Client: What surface does my binder cover on its target, a DinB family protein from Bacteroidota?

The target sequence: MEIQDIDNFLKYYSRIKGRTKALFEYIPEDKIEWTIKEGKFTIGDIIRHLALTERFMYLENIQLKPSLYTGCGEDFAKGYQNTINLYTELNIASNKIISELDRKSLQQKCETPGGHKITIWKLLRAMVEHEIHHRGVLYTYLALLNIKTPPIFGLSSEEVIQHSKKQ

My starting 68-residue minibinder: MSKSEEDRIRKVLPLLIERIKNDEISKFDTSIFVRGFYKRFERLKKRNGVSEDLAKLIEELLELAKKQ

Here is the predicted structure of the unmutated complex.
């Protein structure tokens, strides 16, 4: 599905991000650095990863600039509140960049860190898929911590996670 | 992640500095990098020492951030 309208895309994507933000209140503050297994992303890493890749990888590449993404560890935001603030502040900055995109640039190609060329509207779509994928992982982590969460679109967390993992 | 976050910092830091000098990076974005890079730099310094070149780049980033 081609993206042709920046304003409509931004409204759509903001609703997607809103569903991710809705999970934050269910994360216990002392579990922000919890992970399923040592060496895997923690809950905080996932949240920072979403915000930092959005702002410094996807949107840099979409603006025809090389990625500035360097990682998503606690050094960028330590603790629950700082992690949530980082996500929120970077989302505001990212939304501003998206809102200023030229409609004509959607058909242009940009380059990703692996040297792959991709049409900008396709990279915007990949960015949304990335958000959804990682939200599914967050649902899995919260389920493993035995925390009840709201369903997405009337779907269970397990259904969202299953679809996210297949990609 | 990549093989090493340290290798990624070495690749990105000169690029970031150049873009800040050209007024292409906002004060807010610079602050994110200062926070993330400074703590990693301190751990590198403590664990194994750091090259003079990396230390100079970090100091340059910090000075540029102050001037914004």
């Amino acid at each position: 599905m081609e993206i042709q309208d920046i304003d409509n895309f931004l409204k759509y994507y903001s609703r997607i991000k809103g569903r991710t933000k809705a999970l934050f209140e269910y994360i216990p503050e002392d579990k922000i650095e919890w992970t399923i297994k040592e060496g895997k992303f923690t809950i905080g890493d996932i949240i920072r990863h979403l915000a930092l890749t959005e702002r410094f990888m996807y949107l840099e590449n979409i603006q025809l600039k090389p990625s500035l993404y360097t990682g998503c560890g606690e050094d960028f935001a330590k603790g629950y509140q700082n992690t949530i603030n980082l996500y929120t502040e970077l989302n505001i900055a990212s939304n501003k960049i998206i809102s200023e995109l030229d409609r004509k640039s959607l058909q242009q190609k940009c380059e990703t860190p692996g040297g792959h060329k991709i049409t900008i509207w396709k990279l915007l779509r990949a960015m949304v898929e990335h958000e959804i994928h990682h939200r599914g992982v967050l649902y899995t982590y919260l389920a493993l911590l035995n925390i009840k969460t709201p369903p997405i679109f009337g779907l269970s967390s397990e259904e969202v996670i299953q679809h996210s993992k297949k990609q | 992640m990549s093989k090493s976050e340290e290798d990624r910092i070495r690749k990105v830091l000169p690029l970031l500095i150049e873009r800040i000098k050209n007024d292409e990076i906002s004060k807010f974005d610079t602050s994110i990098f200062v926070r993330g890079f400074y703590k990693r730099f301190e751990r590198l310094k403590k664990r194994n020492g750091v090259s003079e070149d990396l230390a100079k780049l970090i100091e340059e980033l910090l000075e540029l951030a102050k001037k914004q």

Consultant: It covers a loop, target K65 to T70, and the helical surface beside it, where the target's hydrophobic F56, F76, L86 and L90 lie among its charged R55, E60, D75 and E89. Your first helix meets mainly the loop, and your second mainly the helices. Every structure and binding change we discuss is a computational prediction, with nothing measured.

Client: I'll build each mutant on the best design so far, the parent. Is L15F neutral for binding?

Consultant: Yes, it is predicted to be neutral, so the parent stays. Binder L15, in the first helix, only grazes target P66 and L68, and phenylalanine only grazes L68. The larger ring seems to find little extra surface to bury.

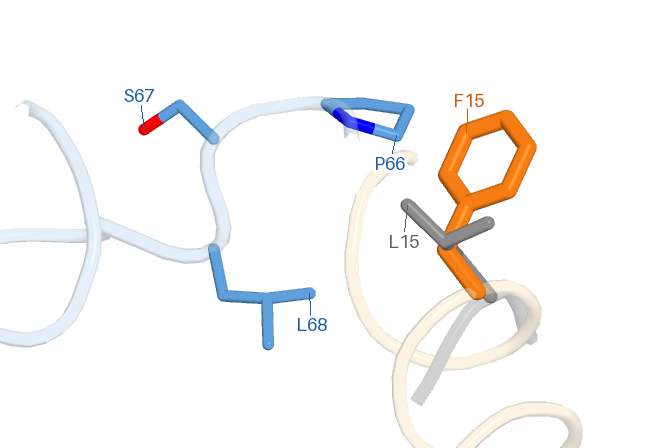
L15F near target P66, S67 and L68, with the old side chain gray, the new one orange and target residues blue. Each close-up shows one of several predicted models, with close polar atoms joined by dashes; the text goes by what most predictions agree on, which may be fewer bonds.

Client: Is the R40W mutant a stronger or weaker binder than the parent?

Consultant: Stronger in the model, so it becomes the parent. Binder R40, in the second helix, hydrogen bonds to the backbone of target T70 and rests against target F76. Tryptophan gives up both and just brushes target D75. Meanwhile, binder R8 picks up a hydrogen bond to the T70 backbone, and binder I9 settles against that residue. The benefit may therefore be indirect, coming from a better seated first helix.

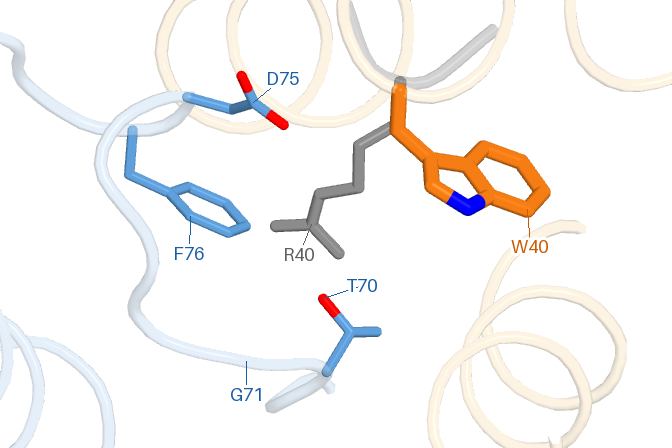
R40W with target T70, G71, D75 and F76.

Client: If G36H were the only difference from that parent, would binding remain the same?

Consultant: No, it is predicted to fall sharply. Glycine, in the binder's second helix, hardly reaches target D75 and F76, whereas histidine lies against both. Binder R19 gains contacts with the target loop, but binder I9 and F37 lose target T70. Among these particular neighbors, the added bulk may disturb the fit around T70.

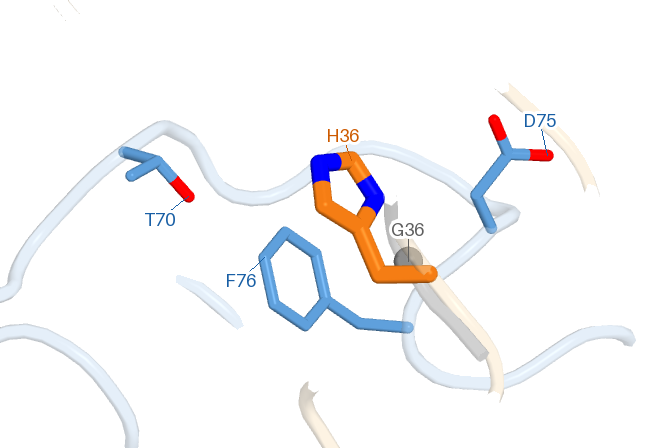
G36H with target T70, D75 and F76.

Client: Would ordering V12F give me a better binder than I have now?

Consultant: No, a much worse one is expected. Binder V12 sits against L68 and T70 in the target loop, and with phenylalanine the model cannot place the binder reliably. There are no new contacts to interpret, but the ring is plausibly too big for that spot.

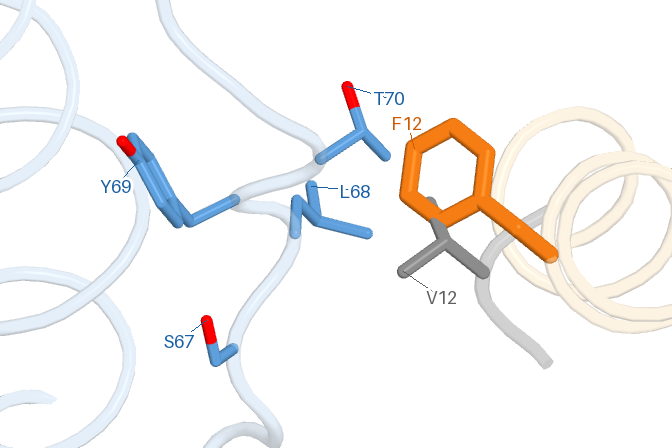
V12F beside target S67, L68, Y69 and T70.

Client: Is R19K+F33T+F37L a neutral change?

Consultant: No, it is predicted to be very detrimental. Lysine keeps binder R19's salt bridge to target E60, and leucine keeps binder F37's contact with target T70. Binder F33 spans target F56 and L68, while threonine reaches only F56. A small polar residue may cover that hydrophobic patch poorly, but the three substitutions can't be separated here.

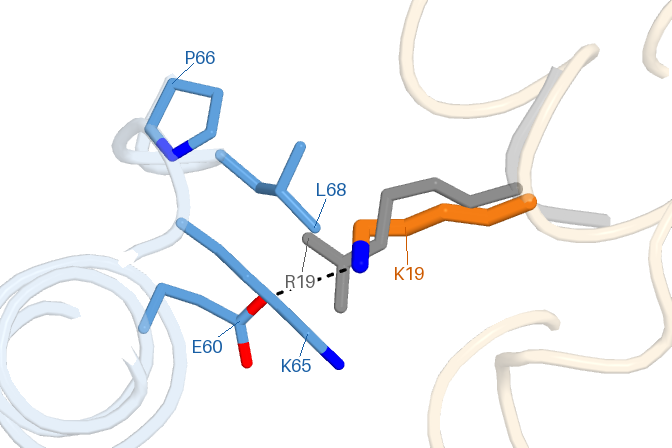
R19K with target E60, K65, P66 and L68.

Client: Is I32V+F33M stronger or weaker than the parent?

Consultant: Stronger by prediction, and both substitutions carry forward. In the binder's second helix, valine keeps I32's contacts with target L86 and L90 and trades F76 for F56. Methionine still spans target F56 and L68, and binder D29 now leans against target R55. Smaller or more flexible hydrophobic side chains may nest better here, though neither substitution can take the credit alone.

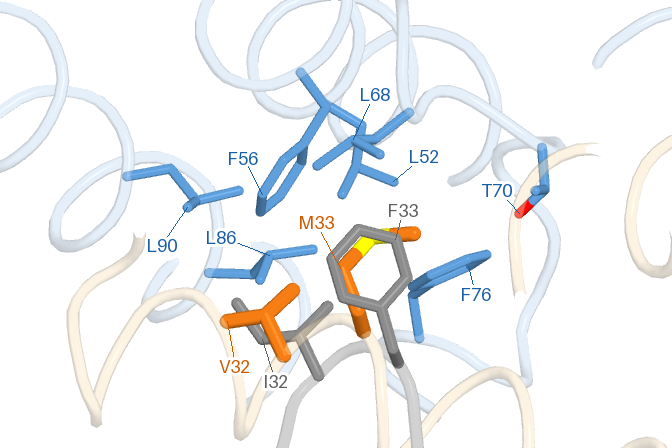
I32V+F33M among target L52, F56, L68, T70, F76, L86 and L90.

Client: With I25L+G36H+K39I as the only difference from this new parent, would binding remain the same?

Consultant: Yes, the model puts it about level, so the parent stays. In the binder's loop, leucine meets target L68 more firmly than I25 does, and isoleucine touches target D75 as binder K39 does. Binder H36 again lies against target D75 and F76, and now also hydrogen bonds to target T70. The parent's V32 and M33 may accommodate histidine better, although the accompanying substitutions could also be responsible.

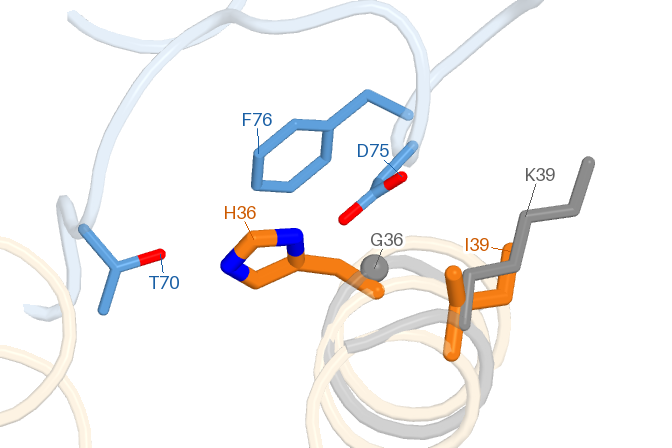
G36H+K39I with target T70, D75 and F76.

Client: Would ordering I25N+F37D get me a better binder?

Consultant: No, a far worse one is predicted, with no dependable binding arrangement. Binder I25 lightly touches target R55, F56 and L68, and binder F37 rests on target T70. Both hydrophobic residues turn polar, and burying aspartate's charge is generally costly, but either substitution could be the cause.

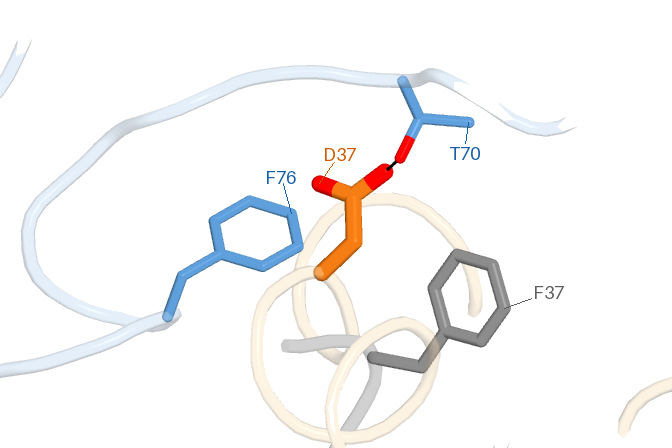
F37D with target T70 and F76.

Client: Is R19D+D29H+G36Y neutral as far as binding goes?

Consultant: No, it is computed to be highly detrimental, and the binder's position becomes uncertain. In the parent, binder R19 pairs with target E60, and binder D29 with target R55. This mutant reverses the first charge, removes the second and puts a large ring in place of binder G36. Losing charge complementarity is a likely contributor.

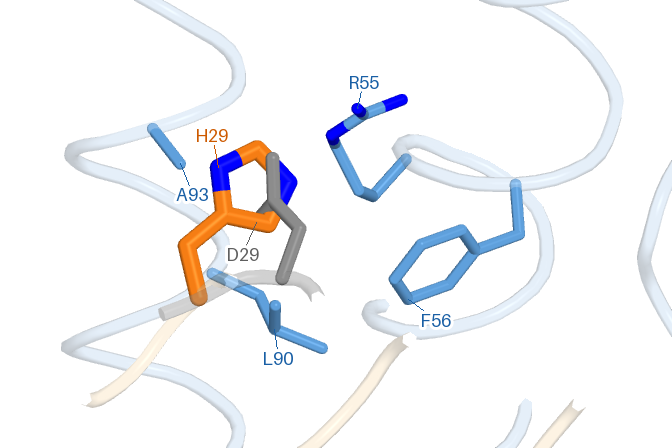
D29H with target R55, F56, L90 and A93.

Client: Is the E5N+R19V mutant stronger or weaker?

Consultant: Much weaker, the model says. Asparagine removes binder E5's unfavorable closeness to target D75 and makes no lasting contact. Valine merely skims target L68, giving up binder R19's salt bridge to target E60, its hydrogen bond to the P66 backbone and its packing against K65. Those losses probably outweigh any relief of repulsion.

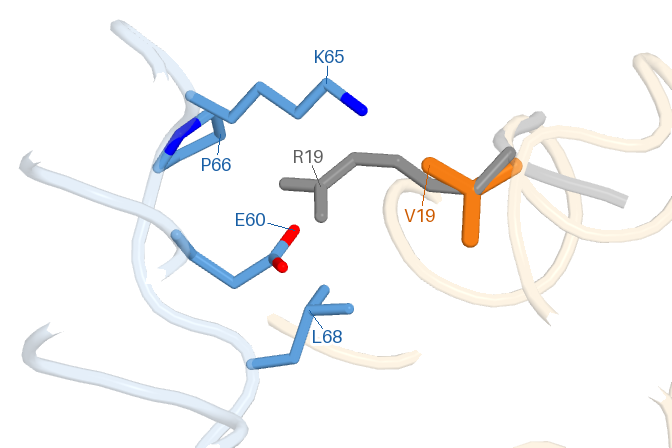
R19V with target E60, K65, P66 and L68.

Client: If R19P were the only difference, would binding remain the same?

Consultant: No, a steep decrease is predicted. Proline keeps none of the arginine's target contacts, and binder R8 and F37 also lose their hold on target T70. Proline tends to distort helices, so damage to the first helix may add to the loss of the salt bridge.

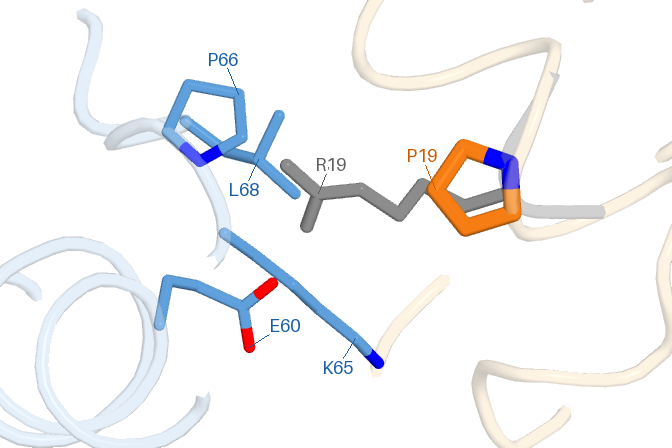
R19P with target E60, K65, P66 and L68.

Client: Would R19F+G36I+F37Q be a better binder to order?

Consultant: No, it is expected to be far worse, and the model settles on no trustworthy complex. Phenylalanine cannot replace binder R19's charge pairing with target E60. Isoleucine adds branched bulk near target D75 and F76, and glutamine replaces the ring against target T70. The result fits a need for arginine at 19 without isolating it.

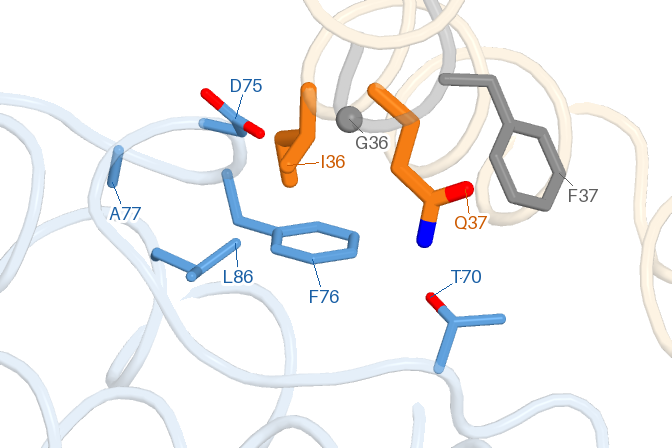
G36I+F37Q, laid onto the parent's pose, with target T70, D75, F76, A77 and L86.

Client: Is V12L a neutral change?

Consultant: No, it is strongly detrimental in the prediction. Leucine keeps valine's contact with target L68 but loses T70, and binder R8's hydrogen bond to the T70 backbone goes too. A new salt bridge from binder E24 to target K65 doesn't make up for it. Together with V12F, this suggests that position 12 has room only for a compact side chain.

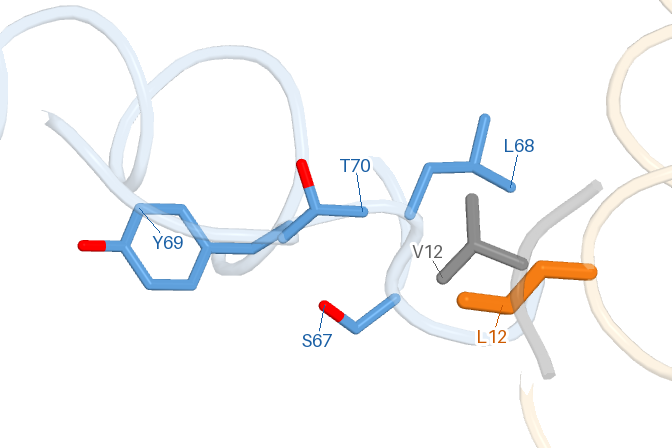
V12L beside target S67, L68, Y69 and T70.

Client: Is L16D+D29E stronger or weaker than the parent?

Consultant: Far weaker, as modelled. Binder L16 only brushes target L68, while aspartate presses against it and brings a negative charge near target E60. Binder E29 keeps the salt bridge to target R55 but trades packing against R55 and F56 for A93. The binder shifts, and its R8 and V12 lose target T70. Repulsion at position 16 is the likelier cause, since position 29 keeps its charge.

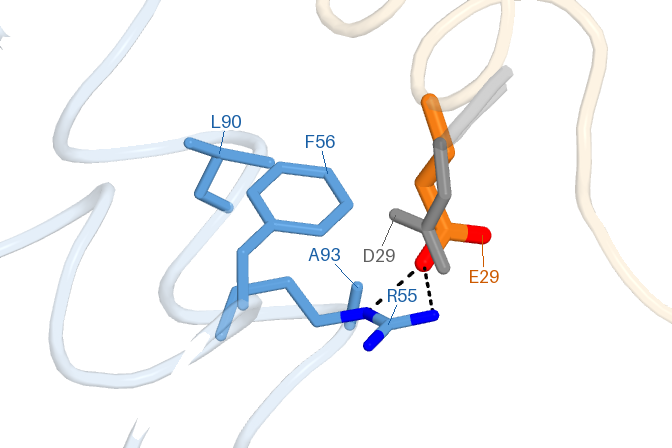
D29E with target R55, F56, L90 and A93.

Client: If D29E+G36H+F37L were the only difference, would binding remain the same?

Consultant: No, it is predicted to increase, making this the parent. Binder E29 keeps aspartate's salt bridge to target R55 and its packing against R55 and F56. Binder H36 lies against target D75 and F76, which glycine hardly reaches, and hydrogen bonds to T70. Binder L37 touches T70 more lightly than phenylalanine does, and binder E24 pairs with target K65, though binder R8 loses its T70 hydrogen bond. Slimmer neighbors may let histidine fit, but each of these substitutions also appears in a much weaker mutant, so the credit goes to the combination.

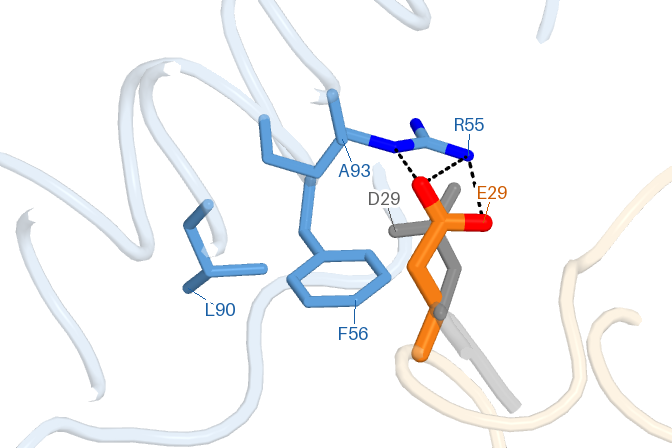
D29E with target R55, F56, L90 and A93.

Client: Would ordering I9L+M33I+H36Y improve on what I have now?

Consultant: No, the prediction is a much worse binder. Leucine loosens binder I9's contact with target T70, while isoleucine touches target F56 as methionine does. Tyrosine still lies against target D75 and F76 but lacks histidine's hydrogen bond to T70. A weaker grip on T70 may explain the drop, though no single substitution is isolated.

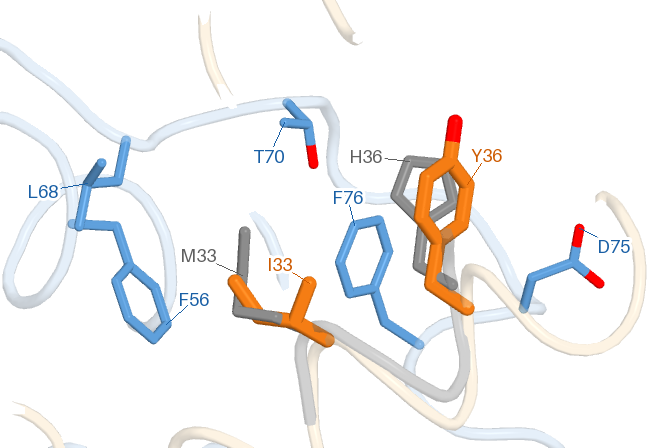
H36Y+M33I with target F56, L68, T70, D75 and F76.

Client: Which design comes out best overall?

Consultant: The one carrying D29E+I32V+F33M+G36H+F37L+R40W. It is predicted to bind far better than your starting design, and its interface is modelled with confidence.

Its sequence: MSKSEEDRIRKVLPLLIERIKNDEISKFETSVMVRHLYKWFERLKKRNGVSEDLAKLIEELLELAKKQ

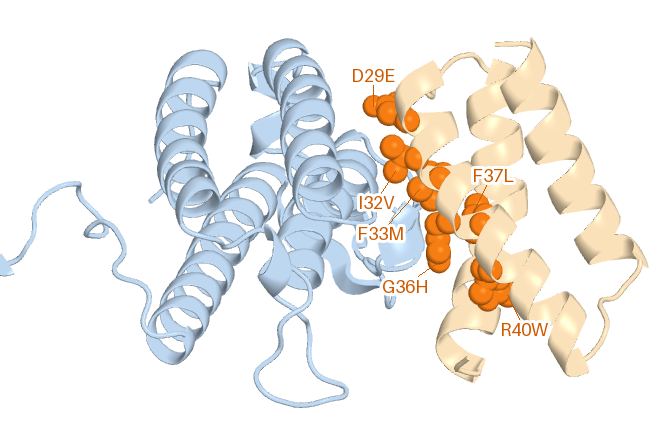
The whole final complex, with the target pale blue, the binder pale orange and side chains that differ from the start as orange spheres.

Client: So what does this target want from a binder?

Consultant: Along the target loop, the predictions favor a compact V12 against L68 and T70, supported by hydrophobic binder residues at 9, 15 and 16. They favor arginine at binder 19, paired with target E60, and an acidic residue at 29, paired with target R55. Salt bridges from binder E24 to target K65 and binder R43 to target D75 add to that charge pattern.

On the second helix, they favor hydrophobic F28, V32 and M33 over target L90, L86, F76 and F56. Binder H36 is favored in the company of E29, V32, M33 and L37, where it hydrogen bonds to target T70. Tryptophan is preferred to arginine at 40, despite little direct contact.

The predictions argue against enlarging position 12 or replacing R19. More tentatively, since these come only in combinations, avoid a negative charge at 16, polar residues at 25, 33 or 37, and tyrosine or isoleucine at 36.